Nanobody variants against a PRC-barrel domain protein

The target is a PRC-barrel domain-containing protein from Sphingomonadaceae: MSDHQPSGSPAAETNLLVASNRIDGTKVTGRDGDSIGSVHSLMIDKRTGRSMYAVLSLGGFLGLGKSYYPLPFELLSFDPITDSYSVTIDRRLLEGGPSWANNPPEFDQAYADRVSSYYGSPKIDLSLT

The starting nanobody, numbered sequentially along its chain, is: EVQLVESGGGLVQPGGSLTLSCAASGFTFSSSIMAWYRQAPGKKRELVAGIAADGYTDYMDSVKGRFTISRDNAKNSVYLQMNSLRAEDTAVYYCAAWVFIRGSRPGLQDYWGQGTLVTVSS

Every structure and binding outcome here is a computational estimate, and none has been measured.

Mutant 1. We check F100M+R102W in silico against the starting nanobody, our first template, and it looks like a major downgrade. Both positions are in CDR3. In the template, Phe100 lies against the target's Glu74, Leu75 and the loop from Gly120 to Pro122, while Arg102 also rests on Pro122. The mutant has no reliable bound arrangement, so we have no new contacts to inspect. A flexible methionine may be a poor substitute for a flat ring, or the tryptophan may be too bulky, but we cannot separate the two. We keep the template.

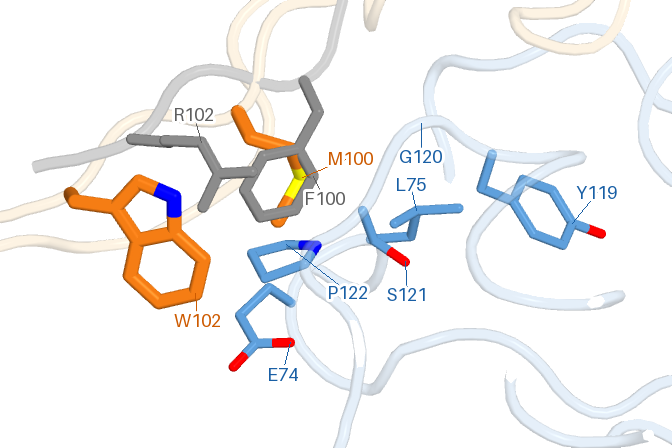
F100M+R102W beside target Glu74, Leu75 and Tyr119 to Pro122, with old side chains in gray, new ones in orange and target residues in blue. Each close-up shows one of several predicted models, with close polar atoms joined by dashes; a bond that most other predictions lack is treated as absent in the text.

Mutant 2. Due to Y56E, the predicted interaction is severely undermined. Tyr56, in CDR2, leans on two helical residues of the target, Gly96 and Tyr118. With glutamate there, the nanobody can no longer be placed with confidence. Glycine leaves its backbone exposed and tyrosine offers an aromatic face, so this patch probably suits a broad ring much better than a charged group that prefers water. Tyr56 stays.

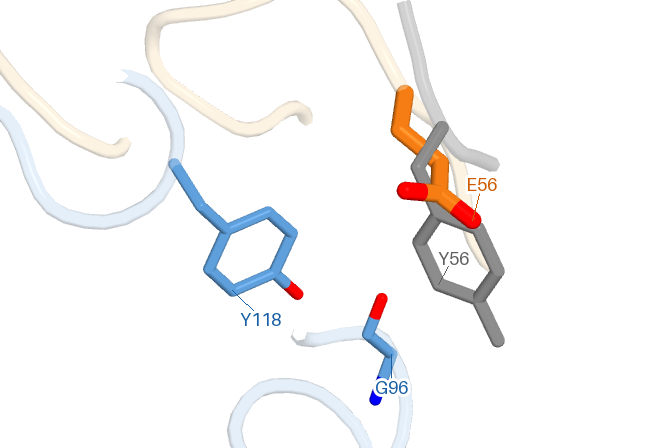
Y56E with target Gly96 and Tyr118.

Mutant 3. With S31R+G107M, the modelled association with the target seems to improve. In CDR1, Ser31 only grazes target Tyr119 and Gly120, whereas the longer arginine settles against Gly120. In CDR3, position 107 just brushes target Glu74 as either glycine or methionine. Elsewhere, binder Asp54 gains a backbone-to-backbone hydrogen bond with target Ser117, and Phe100 extends its reach to target Pro72 and Tyr119. Binder Arg45 also no longer sits near the target's like-charged Arg31. In exchange, binder Leu47 leaves target Leu93, and binder Trp98 loses its hydrogen bond to the backbone of target Thr88. The benefit may lie in this wider resettling, and neither replacement can claim it alone. This mutant becomes the template.

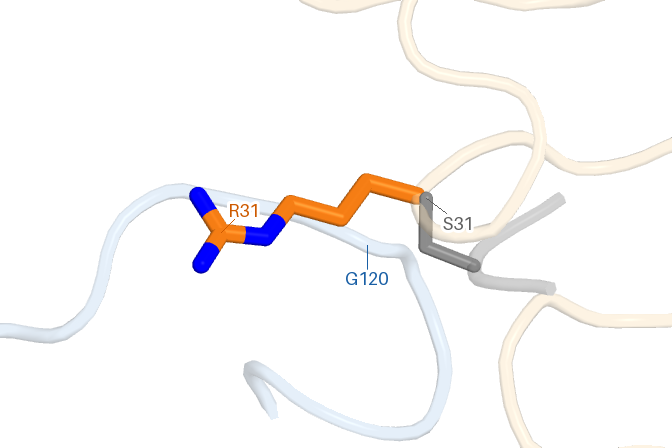
S31R with target Gly120.

Mutant 4. D110E is predicted to be favorable for binding. Asp110, in CDR3, forms a salt bridge with the target's Arg31. Glutamate preserves that bridge and adds a hydrogen bond to target Thr88. Nearby, binder Pro106 comes into contact with target Pro122, while binder Leu108 loses touch with target Ile89. The charge is unchanged, so the likely advantage is reach: an extra methylene lets the carboxylate serve both partners. We carry Glu110 forward.

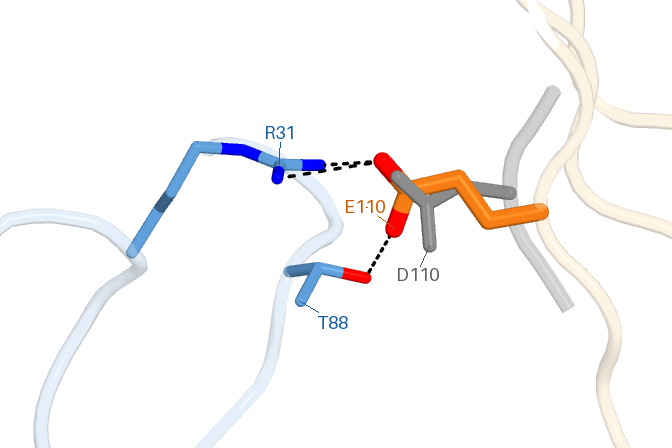
D110E with target Arg31 and Thr88.

Mutant 5. For computed binding to the target, R31S is essentially inconsequential. This returns the binder's position 31 to serine, which now meets target Gly120 just as arginine does. Apparently neither a long side chain nor a positive charge is needed here in this template, which cautions us against crediting arginine for the gain in mutant 3. The template keeps its arginine.

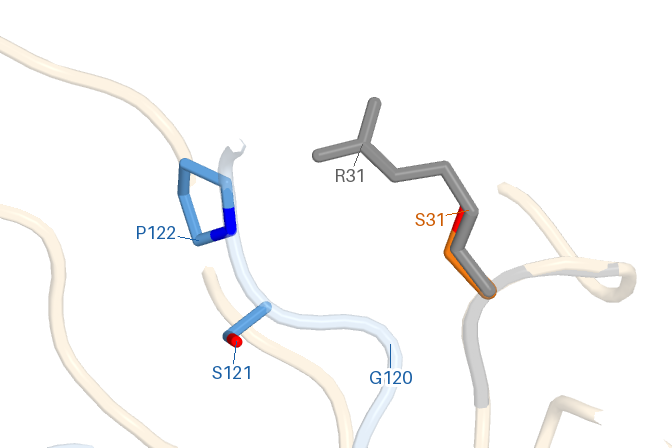
R31S with target Gly120, Ser121 and Pro122.

Mutant 6. In the Y56Q+L108Y variant, predicted recognition of the target is far poorer than in the template. Gln56 still touches target Tyr118 but gives up Gly96. In CDR3, Leu108 rests on target Leu75, and the larger tyrosine reaches Glu74 as well, as does the neighboring binder Met107. Meanwhile, Phe100 loses target Tyr119, Pro106 loses target Pro122, and Glu110 loses its hydrogen bond to target Thr88. The missing ring at 56 and a CDR3 displaced by bulk at 108 are both plausible causes. New contacts need not make up for those they replace, and we keep neither replacement.

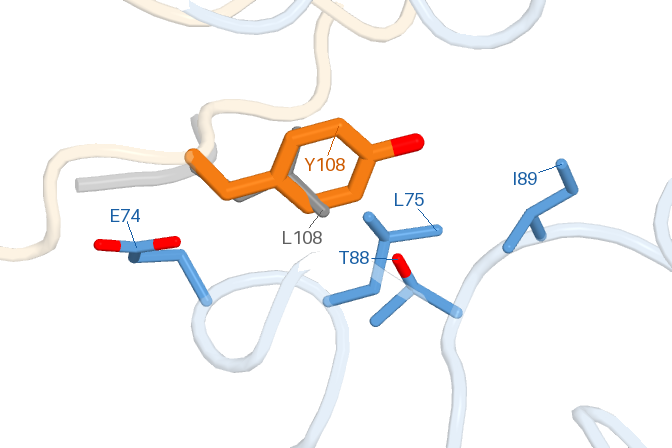
L108Y with target Glu74, Leu75, Thr88 and Ile89.

Mutant 7. We check R31S+W98F in silico, and it looks like a steep downgrade. Binder position 31 keeps its contact with target Gly120. In this template, Trp98 of CDR3 hydrogen-bonds to target Thr88 and lies across Thr88 and Ile89, but phenylalanine retains only Ile89. The Glu110 bond to Thr88 disappears too, along with the Pro106 contact to Pro122. Because R31S alone is about neutral in the same template, W98F is the likely cause. Its smaller ring covers less surface and cannot donate a hydrogen bond as the indole can. The template stands.

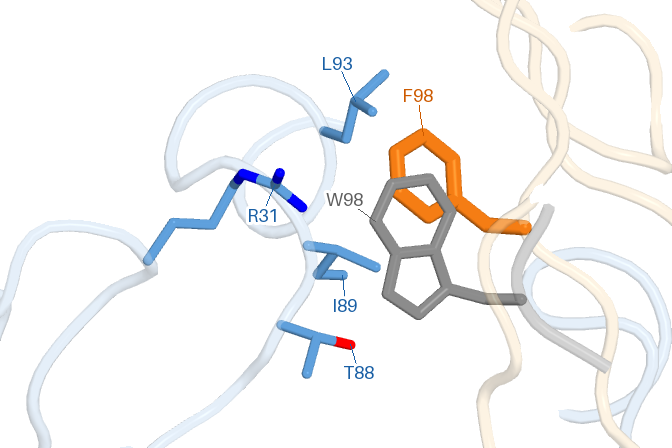
W98F with target Arg31, Thr88, Ile89 and Leu93.

Mutant 8. Due to D54L+Y59Q, the modelled interaction is greatly weakened. Both replacements are in CDR2. Asp54 touches target Ser117 and Tyr118, with a backbone-to-backbone hydrogen bond to Ser117. Leu54 touches only Tyr118, and the backbone bond moves there. Tyr59 makes a backbone hydrogen bond to target Arg92, which Gln59 scarcely reaches, and Phe100 again loses target Tyr119. Side-chain changes may thus shift a loop enough to alter its backbone bonds, although we cannot tell which change matters more. We discard both.

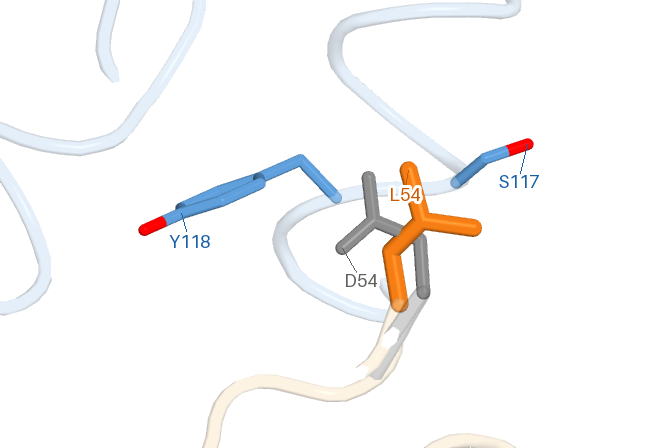
D54L with target Ser117 and Tyr118.

Mutant 9. With A52Y+F100W, the predicted association seems to deteriorate sharply. Ala52, in CDR2, sits against target Tyr118, and Phe100 is surrounded by target Pro72, Glu74, Leu75 and Tyr119 to Pro122. The mutant yields no trustworthy complex. Both replacements enlarge side chains that already meet the target, so crowding at either site is a reasonable guess. The template is unchanged.

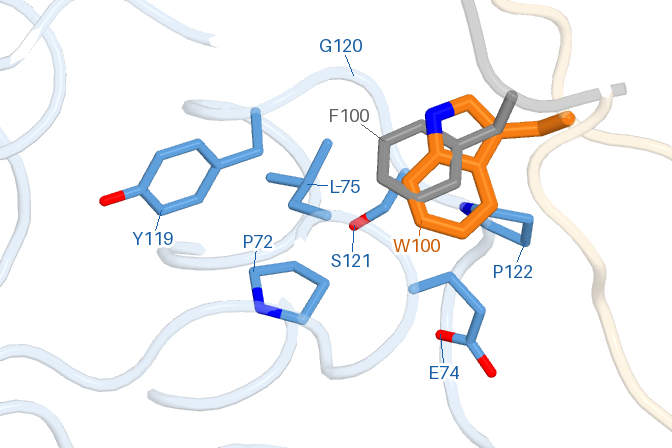
F100W with target Pro72, Glu74, Leu75 and Tyr119 to Pro122.

Mutant 10. R31T+W98Q is computed to be strongly unfavorable for binding. The immediate contacts do not explain this: Thr31 still meets target Gly120, and Gln98, like tryptophan, hydrogen-bonds to target Thr88 and touches Thr88 and Ile89. The visible losses are elsewhere, between Phe100 and target Tyr119 and in the Glu110 bond to Thr88. Since binder position 31 tolerates serine, suspicion falls on the loss of the broad indole surface, though threonine is not tested alone. We keep the template.

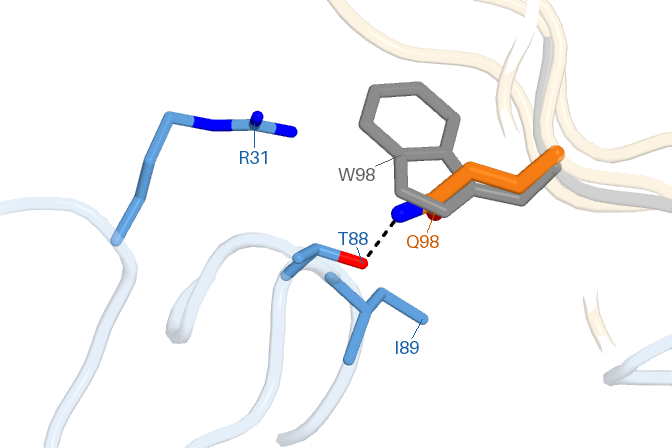
W98Q with target Arg31, Thr88 and Ile89.

Mutant 11. For predicted binding to the target, D58V+M107G is beneficial. Asp58, in CDR2, forms a salt bridge with target Arg92 in the starting design, but in this template it merely rests against that residue. Valine contacts both Arg92 and Leu93, and its nonpolar branches plausibly suit the leucine and the hydrocarbon stem of the arginine. Position 107 has no lasting target contact before or after, and Pro106 loses target Pro122. The contacts point toward valine, but glycine could also help through the shape of CDR3. Both replacements enter the template.

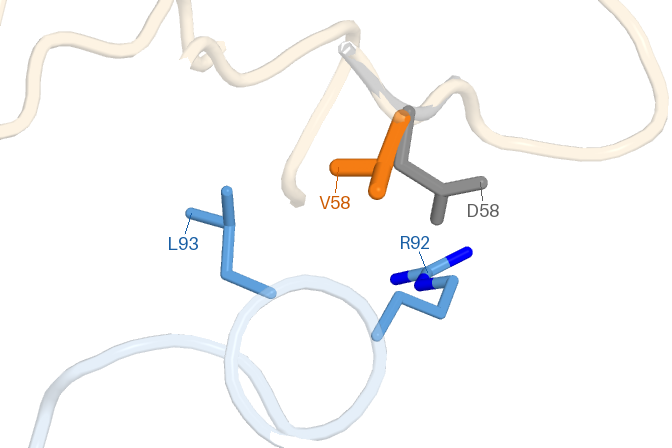
D58V with target Arg92 and Leu93.

Mutant 12. In the A52L+W98L variant, modelled recognition of the target is much poorer than in the template. Leu52 keeps alanine's contact with target Tyr118 and adds Leu93, and binder Leu108 picks up target Glu74. Leu98, however, holds only target Ile89, losing both the contact and the hydrogen bond with Thr88. Glu110 loses its bond to Thr88 as well. This resembles the W98F pattern, although extra bulk at 52 may contribute. Neither replacement is kept.

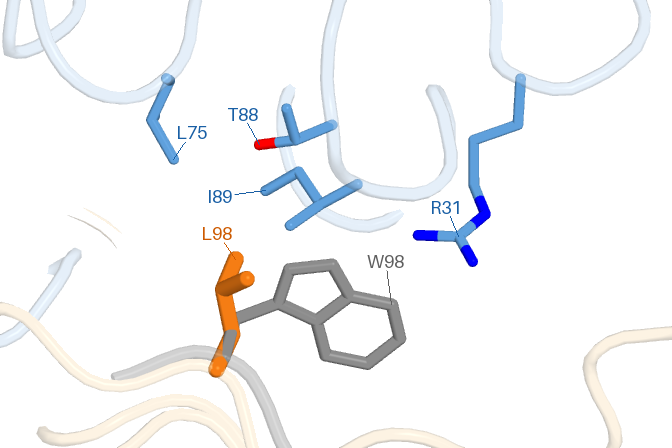
W98L with target Arg31, Leu75, Thr88 and Ile89.

Mutant 13. Checked in silico, Y56S looks like a downgrade. Serine stays in touch with target Tyr118 but, like glutamine, misses Gly96. Binder Leu47 gains a contact with target Arg92, while the Glu110 bond to Thr88 is lost. This single, uncharged replacement suggests that the trouble with Y56E goes beyond charge, and that the ring itself helps by spanning Gly96 and Tyr118. We retain Tyr56.

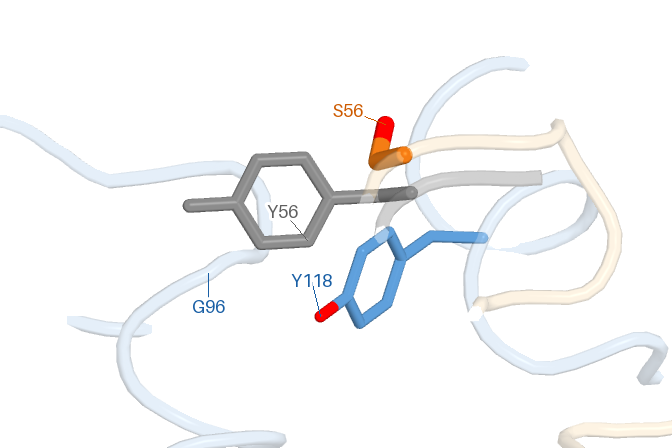
Y56S with target Gly96 and Tyr118.

Mutant 14. Due to D54S+F100E, the computed interaction is undermined. Ser54 preserves aspartate's backbone bond to target Ser117 and its contact with Tyr118. Of the wide surface that Phe100 covers, Glu100 retains only target Glu74 and Pro122, and it brings a negative charge close to that of Glu74. Lost packing and repulsion at 100 are the likelier explanation, though the pair does not isolate them. The template stays.

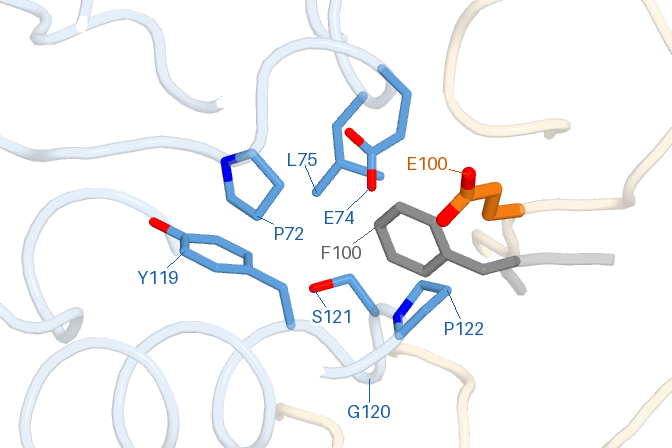
F100E with target Pro72, Glu74, Leu75 and Tyr119 to Pro122.

Mutant 15. With W98L+F100Y, the predicted association seems to deteriorate. Leu98 touches target Thr88 and Ile89 but lacks tryptophan's hydrogen bond. Tyr100 gains a hydrogen bond to target Glu74 while giving up Pro72, Tyr119 and Gly120. Elsewhere, binder Arg31 bonds to the backbone of target Gly120, Leu47 meets target Arg92, and Pro106 meets target Ser77. Against that, Val58 leaves Arg92 and Glu110 loses its bond to Thr88. The new polar contacts apparently do not repay the losses. The setback is smaller than in mutant 12, which shares W98L, so the accompanying replacement seems to matter too. We adopt neither.

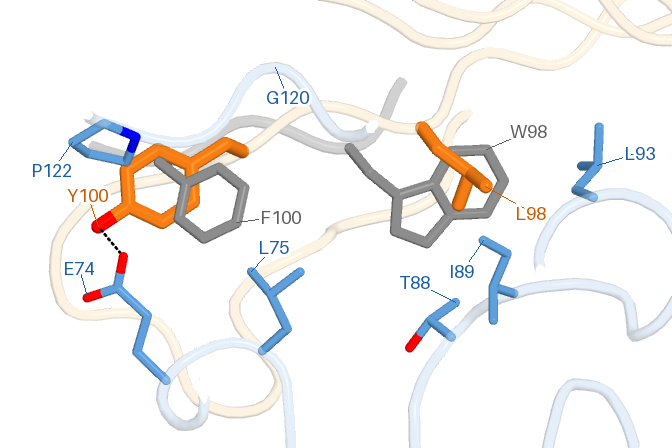
W98L+F100Y with target Glu74, Leu75, Thr88, Ile89, Leu93, Gly120 and Pro122.

The best design overall is mutant 11, which differs from the start by S31R+D58V+D110E: EVQLVESGGGLVQPGGSLTLSCAASGFTFSRSIMAWYRQAPGKKRELVAGIAADGYTVYMDSVKGRFTISRDNAKNSVYLQMNSLRAEDTAVYYCAAWVFIRGSRPGLQEYWGQGTLVTVSS

It is predicted to bind far better than the starting nanobody, and its interface is modelled with confidence.

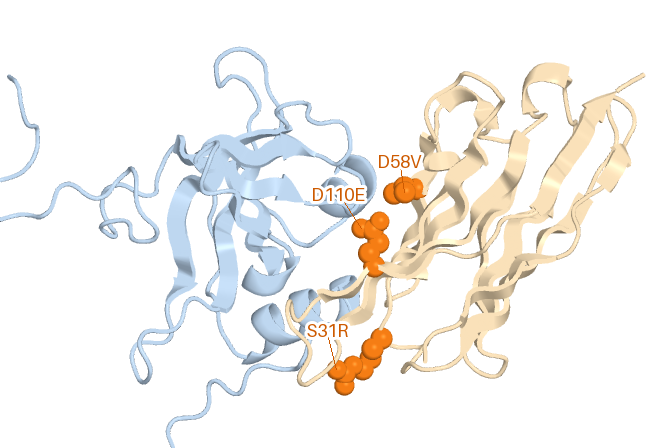
The whole final complex, with the target in pale blue, the binder in pale orange and the side chains of S31R+D58V+D110E as orange spheres.

So what does this target want? The predictions favor an interface carried by aromatic side chains of the binder. Phe100 fits between the target's Pro72, Glu74 and Leu75 and its Tyr119 to Pro122 stretch. Trp98 covers target Thr88 and Ile89 while hydrogen-bonding to Thr88, and Tyr56 spans target Gly96 and Tyr118. Around these, they favor glutamate at binder position 110, long enough to reach target Arg31 and Thr88. On the evidence of paired replacements, they also favor a nonpolar valine at 58, a small residue at 52, leucine at 108, and a CDR2 backbone that keeps its bond to target Ser117. Binder position 31 accepts arginine or serine. The predictions argue against giving up any of those rings, adding bulk where the fit is already close, placing an acid beside target Glu74, or trading broad packing for an extra hydrogen bond.